The binder covers a largely helical surface of an HTH araC/xylS-type domain-containing protein from Bacteroidota, where exposed aliphatic and aromatic side chains lie among polar ones and adjoining loops. The binder is a nanobody, and both chains are numbered sequentially rather than by an antibody convention. Every structure and binding effect described here is predicted by computation, not measured.

Target sequence: MTNVIEETILPTILVSDIDNAKREGIYRMSDVQLMQKVYDYILDNLDKPLPTLKELSRIFGTNEYKLKYGFKYLFKTSIYQFYNIKRLKKAHLLIQQTTIQLKEIALMFGFTTYPNFSKAFKKLFGYSPNDIKRKL

Starting nanobody: DVQLVESGGGLVQPGGSLRLSCAASESYFRDHIAAWYRQGPGEQRELVAVIAPTDVAFYADSVKGRFTISRDNAKNMVYLLMSNLRPEDTAVYYCNRLFSGPWGQGTQVTVSS

Folding the sequences together gives this model.
Amino acid sequence: MTNVIEETILPTILVSDIDNAKREGIYRMSDVQLMQKVYDYILDNLDKPLPTLKELSRIFGTNEYKLKYGFKYLFKTSIYQFYNIKRLKKAHLLIQQTTIQLKEIALMFGFTTYPNFSKAFKKLFGYSPNDIKRKL
Amino acid sequence: DVQLVESGGGLVQPGGSLRLSCAASESYFRDHIAAWYRQGPGEQRELVAVIAPTDVAFYADSVKGRFTISRDNAKNMVYLLMSNLRPEDTAVYYCNRLFSGPWGQGTQVTVSS
């Protein structure tokens, strides 16, 4: 194993990571804490329409830039993609574990039409909601 | 349920160093912000450091420049390297996802002359 370590690489990497975070609106620990609160809010409200970035910025006392770019920087996904993926995954679990009608499950997670639900579901999972073998 | 096991604490003199480790079951930290907290005697648990899935890290003002948080997603591990330790760093240290429970047992760090 080599003994050449940490001379010039670590300071450069640290500066680059901080500069990248600042460019995306993440300057300090309180910004990270705020984005985590947005993350948790979305998870607690998957059965409701996703607020707009303007509405979220008002609720959390922040700006749309930080919500759009800071959240994506920290979590590797946009707010909308996160919301959409998580509600489809919850719907998938509910289909597997219950006999609730598929149309009702779609409505529970805020899909206004079954075709839109089915299309989004298939795009994520590679099969339609009807393809899931239900336990009862 | 997740299991969180903190380790690496101990008794150390002022100016000393310790490396704390946090082992989690499964892929608990993948794609999540990980954090170290500490709780001194009679105090509330306070946030010490956070590290995002992108490896960007932020610190409480009281530990900036002395502590370094890091993560190893392949091993489901989070670390806290503590340098230049002071008596006021004496606390039980806990790891978790940011704003999450449940908590592990923690690991005691005691900095005493």
């Amino acid at each position: 194993m080599t003994n050449v370590i940490e001379e010039t690489i670590l300071p450069t990497i640290l500066v680059s990571d901080i500069d990248n975070a600042k460019r995306e609106g993440i300057y300090r620990m309180s910004d990270v804490q705020l984005m985590q609160k947005v993350y948790d809010y979305i998870l607690d409200n998957l059965d409701k329409p996703l607020p707009t970035l303007k509405e979220l910025s008002r609720i959390f006392g922040t700006n749309e830039y930080k919500l759009k770019y800071g959240f994506k920087y920290l979590f590797k996904t946009s707010i909308y993609q996160f919301y959409n993926i998580k509600r489809l995954k919850k719907a998938h679990l509910l289909i597997q574990q219950t006999t609730i009608q598929l149309k009702e499950i779609a409505l529970m997670f805020g899909f206004t039409t079954y075709p839109n639900f089915s299309k989004a579901f298939k795009k994520l999972f590679g099969y339609s909601p009807n393809d899931i073998k239900r336990k009862l | 349920d997740v299991q969180l096991v903190e380790s690496g604490g101990g008794l150390v003199q002022p100016g000393g160093s310790l490396r704390l480790s946090c082992a989690a079951s499964e892929s608990y930290f993948r794609d999540h912000i990980a954090a170290w907290y500490r709780q001194g005697p009679g105090e509330q648990r306070e946030l010490v450091a956070v590290i995002a899935p992108t490896d960007v890290a932020f610190y409480a003002d009281s530990v900036k420049g002395r502590f370094t948080i890091s993560r190893d997603n392949a091993k489901n591990m989070v670390y806290l390297l503590m340098s230049n330790l002071r008596p006021e760093d004496t606390a039980v240290y806990y790891c978790n996802r940011l704003f999450s429970g449940p908590w592990g047992q923690g690991t005691q760090v005691t900095v005493s002359s």

Each candidate is made from, and compared with, the best design so far, called the incumbent. Substitutions are always in the binder, while three-letter names denote target residues unless assigned to the binder.

## Positions 54 and 58

The first candidate changes threonine 54 to valine and phenylalanine 58 to glutamine, both in CDR2. The threonine rests against Lys76, and the phenylalanine spans Ile26, Tyr27, Arg28, Met29 and Val32. The pair is predicted to be strongly deleterious, with no reliable binding mode. Glutamine may be too polar for that broad patch, although valine also removes a hydroxyl.

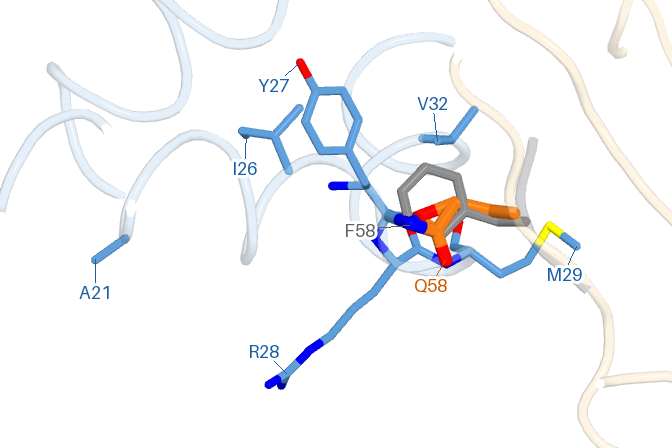
Phenylalanine 58 to glutamine beside Ile26, Tyr27, Arg28, Met29 and Val32, with the old side chain gray, the new one orange and target residues blue. Dashes in these pictures mark polar contacts in a single prediction; the discussion ignores those that don't recur across predictions.

## Positions 54 and 99

Threonine 54 to methionine, next to Lys76, accompanies phenylalanine 99 to isoleucine in CDR3, where the ring meets Gln33, Gln36 and Lys37. This candidate is predicted to be strongly deleterious and cannot be placed with confidence. Neither new side chain can hydrogen-bond well, which may matter beside such polar partners.

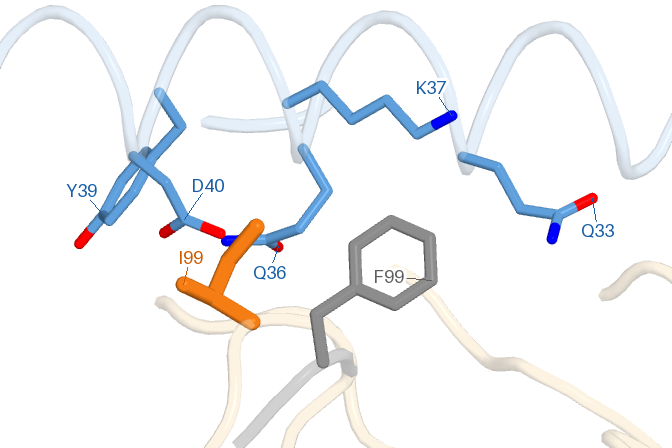
Phenylalanine 99 to isoleucine, overlaid on the incumbent's pose near Gln33, Gln36 and Lys37.

## Positions 52 and 58

Alanine 52 to valine enlarges a CDR2 residue touching Leu74, while phenylalanine 58 to glycine removes the ring lying between Ile26 and Val32. The combination is predicted to be severely deleterious, and its orientation is uncertain. Glycine probably leaves the patch uncovered, and valine may crowd Leu74.

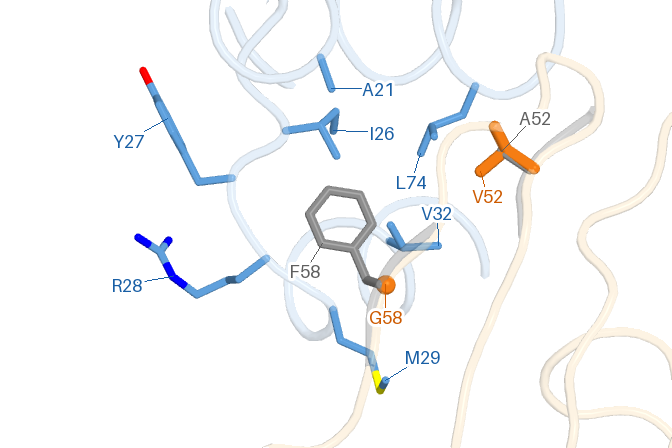
Alanine 52 to valine and phenylalanine 58 to glycine, overlaid on the incumbent's pose near Ile26, Met29, Val32 and Leu74.

## Positions 33 and 99

Isoleucine 33 to leucine alters the CDR1 contact with Val32 and Phe75, and phenylalanine 99 to asparagine replaces the ring against Gln33, Gln36 and Lys37. Together they are predicted to be strongly beneficial, and the candidate becomes the incumbent.

The binder shifts, with leucine meeting Gln36 and Phe75 and asparagine only grazing Gln33 and Gln36. The binder's Phe58 trades Arg28 for Leu74, and its Val50 loses Val32. These contacts do not readily explain the gain, though the polar patch may prefer a polar neighbour.

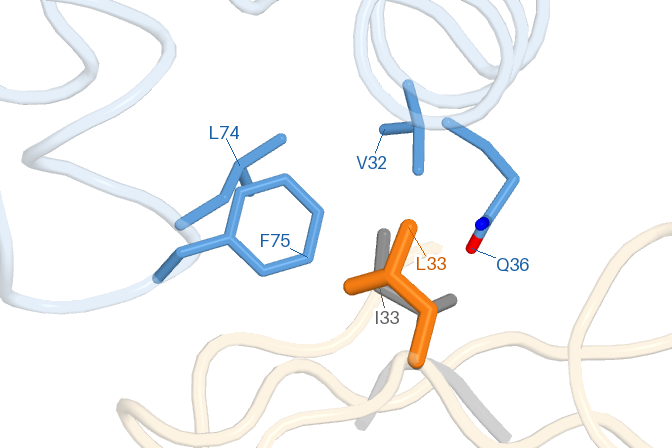
Isoleucine 33 to leucine among Val32, Gln36, Leu74 and Phe75.

## Positions 31 and 53

Aspartate 31 to glycine affects a CDR1 residue whose backbone hydrogen-bonds to Tyr39, and proline 53 to leucine a CDR2 residue against Phe75. The result is predicted to be deleterious.

Glycine keeps the bond, while leucine contacts Phe75 and Lys76 and forms a backbone hydrogen bond with Leu74. However, the binder's Leu33 loses Gln36 and its Thr54 loses Leu74. Both substitutions free the backbone, so greater loop flexibility may outweigh the new contacts.

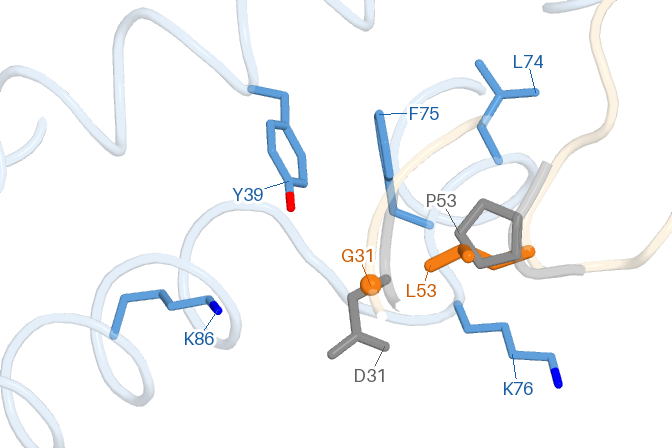
Aspartate 31 to glycine and proline 53 to leucine near Tyr39, Leu74, Phe75 and Lys76.

## Positions 31 and 33

Here aspartate 31 to asparagine, at the backbone bond to Tyr39, joins leucine 33 to aspartate, against Gln36 and Phe75. The pair is predicted to be strongly deleterious, yielding no trustworthy complex. Burying a carboxylate beside Phe75 seems the likelier cost, since it must shed water to sit there.

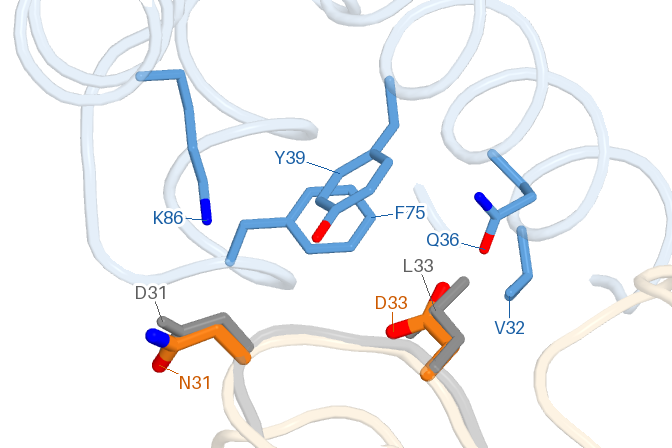
Aspartate 31 to asparagine and leucine 33 to aspartate, overlaid on the incumbent's pose near Gln36, Tyr39 and Phe75.

## Positions 50 and 99

Valine 50 to tyrosine enlarges a CDR2 contact with Met29, and asparagine 99 to serine shortens a residue brushing Gln33 and Gln36. The change is predicted to be heavily deleterious, and the binder finds no dependable placement. Tyrosine plausibly exceeds the space beside Met29.

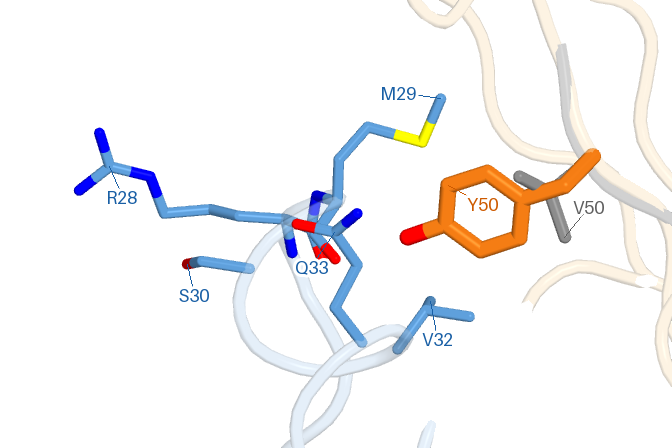
Valine 50 to tyrosine, overlaid on the incumbent's pose near Met29, Val32 and Gln33.

## Positions 31 and 59

Aspartate 31 to glutamate, at the Tyr39 bond, comes with tyrosine 59 to arginine, a CDR2 position just reaching Met29. This candidate is predicted to be deleterious.

The binder moves, keeping the bond and gaining salt bridges from glutamate to Lys86 and from arginine to Asp17. The contacts leave the loss unexplained, but exposed ion pairs often contribute little because water competes for them.

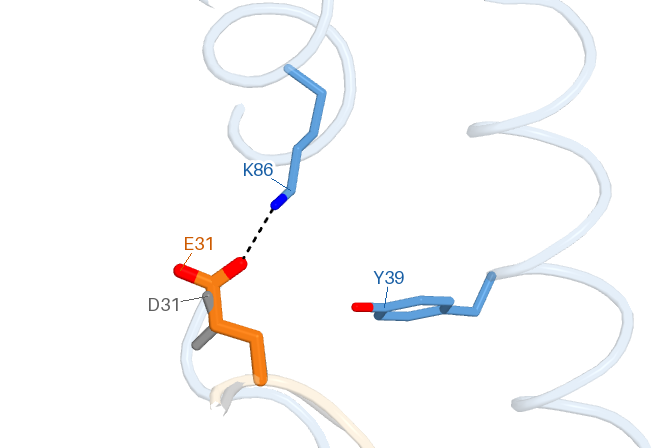
Aspartate 31 to glutamate near Tyr39 and Lys86, with the old binder laid onto the new pose.

## Positions 33 and 99

Leucine 33 to isoleucine restores the original residue where leucine touches Gln36 and Phe75. Asparagine 99 to histidine replaces the light contact with Gln33 and Gln36. The pair is predicted to be beneficial and is carried forward.

Isoleucine returns to Val32 and Phe75, while histidine lies against Gln33, Gln36 and Lys37 and hydrogen-bonds to Gln33. The binder's Thr54 gains Tyr73 and a backbone bond with Leu74, and its Phe58 returns from Leu74 to Arg28. This incumbent differs from the start only at position 99, which isolates the advantage of histidine over phenylalanine. A ring that is also polar apparently suits these partners.

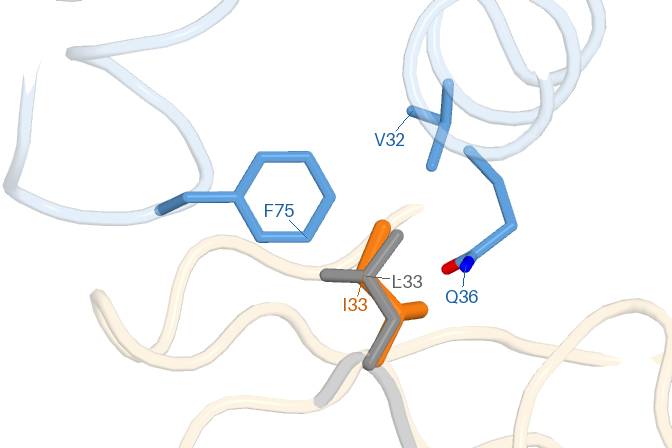
Leucine 33 to isoleucine beside Val32, Gln36 and Phe75.

## Positions 32 and 98

Histidine 32 to tyrosine changes a CDR1 residue that touches and hydrogen-bonds to Tyr39. Leucine 98 to valine shortens a CDR3 contact with Val32, Gln33 and Gln36. The outcome is predicted to be deleterious.

Tyrosine still touches Tyr39, but the hydrogen bonds to it from binder positions 31 and 32 disappear, and valine no longer reaches Val32. New polar contacts, including a salt bridge from the binder's Arg97 to Asp40, seem insufficient to compensate.

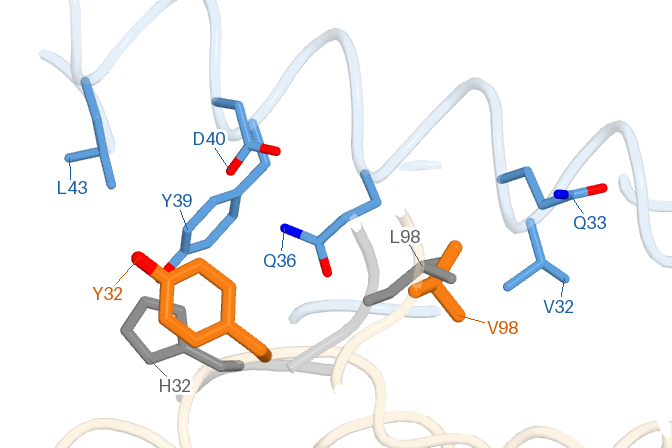
Histidine 32 to tyrosine and leucine 98 to valine near Val32, Gln33, Gln36 and Tyr39.

## Positions 53 and 59

Proline 53 to arginine, against Phe75, is paired with tyrosine 59 to glutamate, at the fringe of Met29. These substitutions are predicted to be strongly deleterious, leaving the binding mode unresolved. Both put charge beside nonpolar residues, and losing proline may also loosen CDR2.

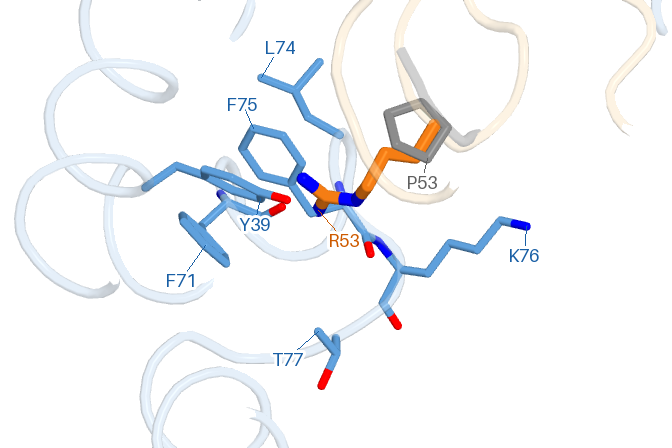
Proline 53 to arginine, overlaid on the incumbent's pose near Leu74, Phe75 and Lys76.

## Positions 52 and 99

Alanine 52 to serine adds a hydroxyl beside Leu74, and histidine 99 to asparagine replaces the ring against Gln33, Gln36 and Lys37. The candidate is predicted to be deleterious.

Serine keeps its contact, but asparagine only skims Gln33, Gln36 and Asp40, without the bond to Gln33. The binder's Thr54 also loses Tyr73 and its backbone bond with Leu74. Weakening at either site could be responsible.

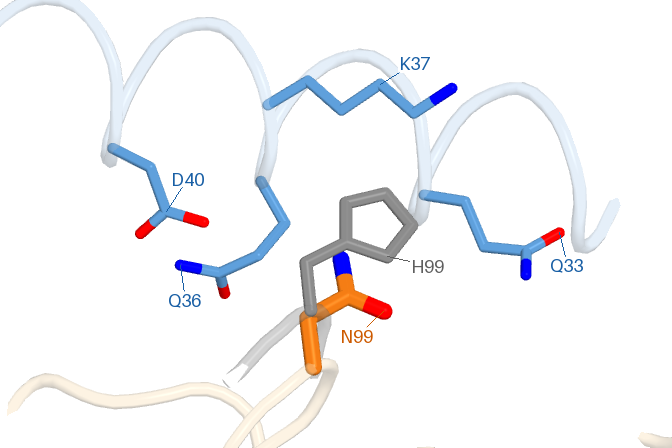
Histidine 99 to asparagine beside Gln33, Gln36, Lys37 and Asp40.

## Positions 33 and 98

Isoleucine 33 to glutamate and leucine 98 to histidine replace two residues touching Val32, the first also meeting Phe75 and the second Gln33 and Gln36. Their effect is predicted to be severely deleterious, and no credible complex emerges. Polar groups probably make poor cover for Val32 and Phe75.

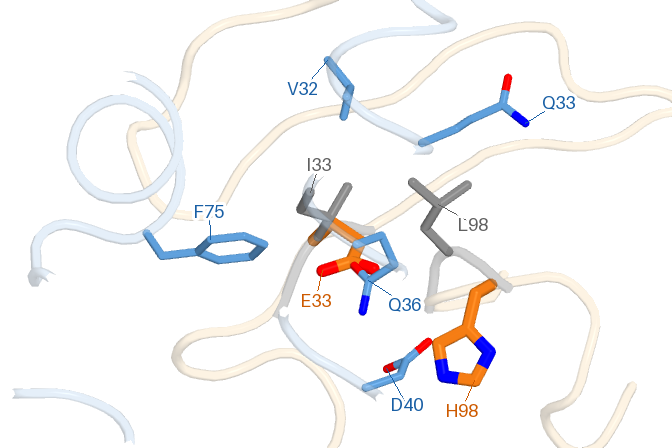
Isoleucine 33 to glutamate and leucine 98 to histidine, overlaid on the incumbent's pose near Val32, Gln36 and Phe75.

## Positions 32 and 98

Histidine 32 to arginine, at Tyr39, is combined with leucine 98 to valine, against Val32, Gln33 and Gln36. The pair is predicted to be strongly deleterious.

The binder shifts, and arginine touches Tyr39 and forms a salt bridge with Asp40. Valine again misses Val32. The earlier candidate with this valine and tyrosine 32 suffers less, so arginine appears the poorer fit, perhaps because reaching Asp40 displaces the binder.

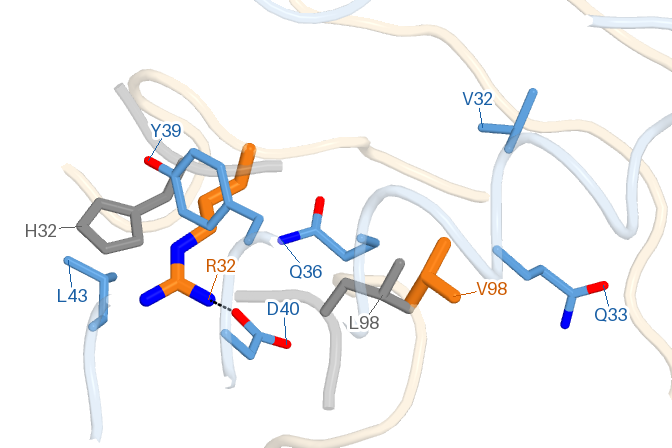
Histidine 32 to arginine and leucine 98 to valine near Val32, Gln36, Tyr39 and Asp40.

## Positions 55 and 56

In CDR2, aspartate 55 to tyrosine changes a residue without a steady partner, and valine 56 to threonine one touching Tyr73. This candidate is predicted to be strongly deleterious.

Tyrosine grazes Asp17, while threonine meets Ala21 and Tyr73 and hydrogen-bonds to the latter. The binder moves, and its Asp31 forms a salt bridge with Lys76. The likely cost is losing the backbone-mediated bonds to Tyr39 and Leu74 and the contact of the binder's Pro53 with Phe75.

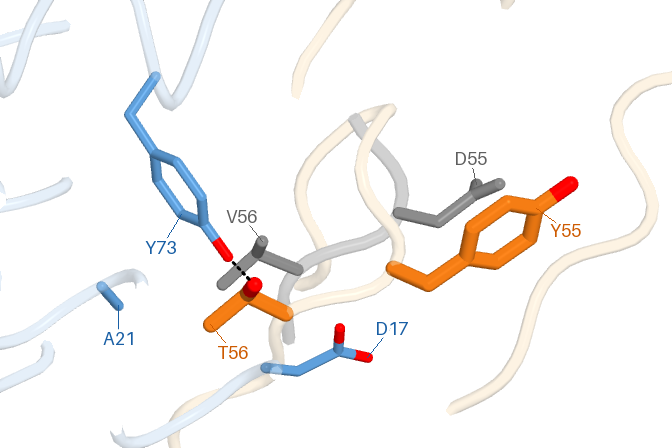
Aspartate 55 to tyrosine and valine 56 to threonine near Asp17, Ala21 and Tyr73.

## Positions 57 and 58

Alanine 57 to threonine alters a CDR2 residue with no steady contact, and phenylalanine 58 to methionine replaces the ring across Ile26, Tyr27, Arg28, Met29 and Val32. The combination is predicted to be beneficial and becomes the incumbent.

Methionine keeps all these partners, threonine brushes Arg23, and the binder's Val56 gains Leu74. A flexible nonpolar chain may follow this surface more closely than a ring, though the credit cannot be divided between the substitutions.

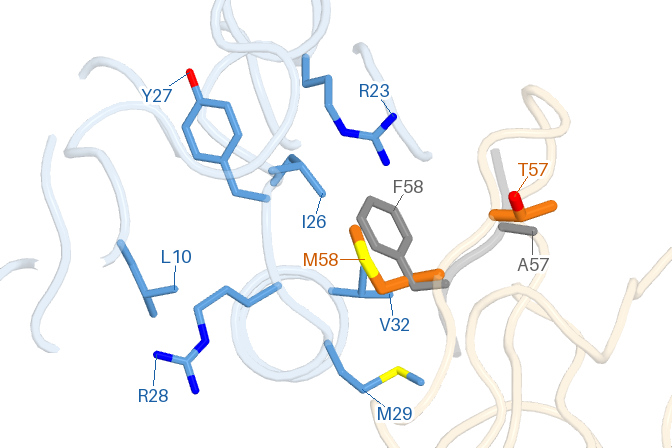
Alanine 57 to threonine and phenylalanine 58 to methionine near Arg23, Ile26, Tyr27, Arg28, Met29 and Val32.

## Positions 53 and 58

Proline 53 to alanine, against Phe75, accompanies methionine 58 to phenylalanine, on the patch from Ile26 to Val32. The change is predicted to be strongly deleterious, with no reliable docking arrangement. Earlier incumbents accommodate this phenylalanine, so suspicion falls on losing the rigid proline.

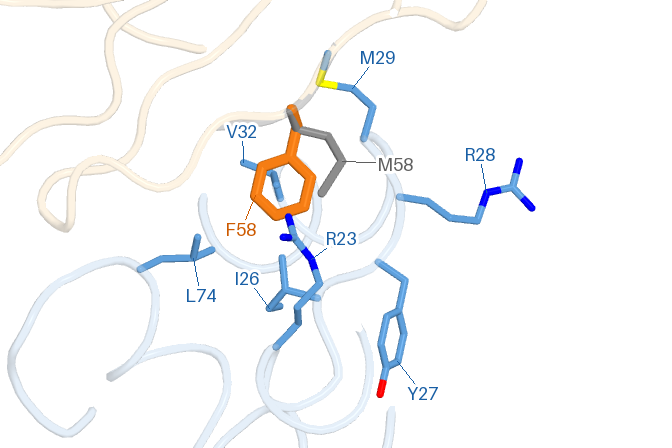
Methionine 58 to phenylalanine, overlaid on the incumbent's pose near Ile26, Tyr27, Arg28, Met29 and Val32.

## Positions 33 and 50

Isoleucine 33 to lysine, against Val32 and Phe75, joins valine 50 to phenylalanine, against Met29 and Val32. The pair is predicted to be severely deleterious, and the binder's position is left uncertain. Buried charge at 33 and excess bulk at 50 are both plausible causes.

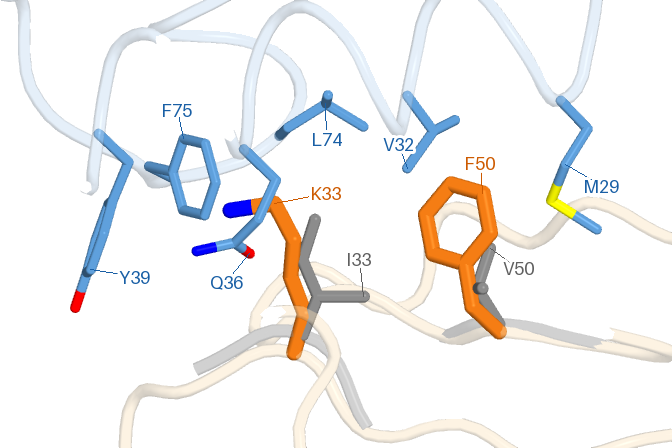
Isoleucine 33 to lysine and valine 50 to phenylalanine, overlaid on the incumbent's pose near Met29, Val32 and Phe75.

## The resulting design

The best design carries alanine 57 to threonine, phenylalanine 58 to methionine and phenylalanine 99 to histidine. It has a confidently modelled interface and is predicted to be a large improvement on the start.

Final nanobody: DVQLVESGGGLVQPGGSLRLSCAASESYFRDHIAAWYRQGPGEQRELVAVIAPTDVTMYADSVKGRFTISRDNAKNMVYLLMSNLRPEDTAVYYCNRLHSGPWGQGTQVTVSS

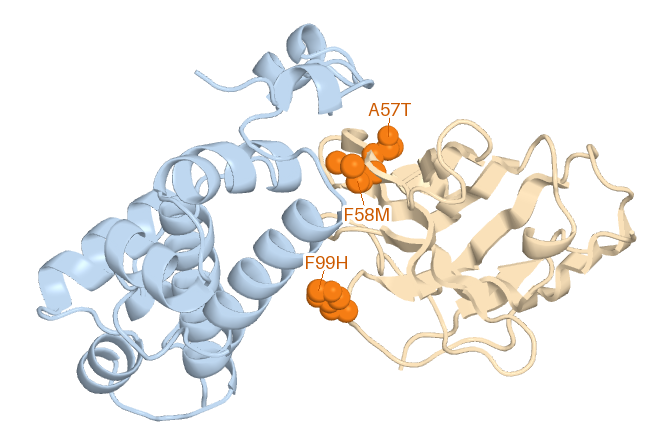
The whole final complex, with the target pale blue, the binder pale orange and side chains that differ from the start as orange spheres.

The predictions favor nonpolar cover for Met29, Val32 and Phe75, supplied by isoleucine or leucine at binder position 33, valine at 50, leucine at 98 and the framework leucine at 47. At 58 they favor a large nonpolar side chain across Ile26 to Val32, with methionine beside threonine 57 faring best. Along Tyr73 to Lys76, they favor a compact CDR2 with alanine 52, proline 53, valine 56 and threonine 54, which hydrogen-bonds to the target backbone.

At the polar edge, they favor histidine 99 against Gln33, Gln36 and Lys37, and histidine 32 against Tyr39, alongside the backbone bond from position 31. Neither histidine retains its hydrogen bond in the final model, so those bonds may be secondary to fit.

Although paired substitutions limit attribution, the predictions argue against charge at 33, aromatic bulk at 50, glycine or glutamine at 58, shortening leucine 98 and replacing proline 53. They also give no support to reshaping the interface for peripheral salt bridges.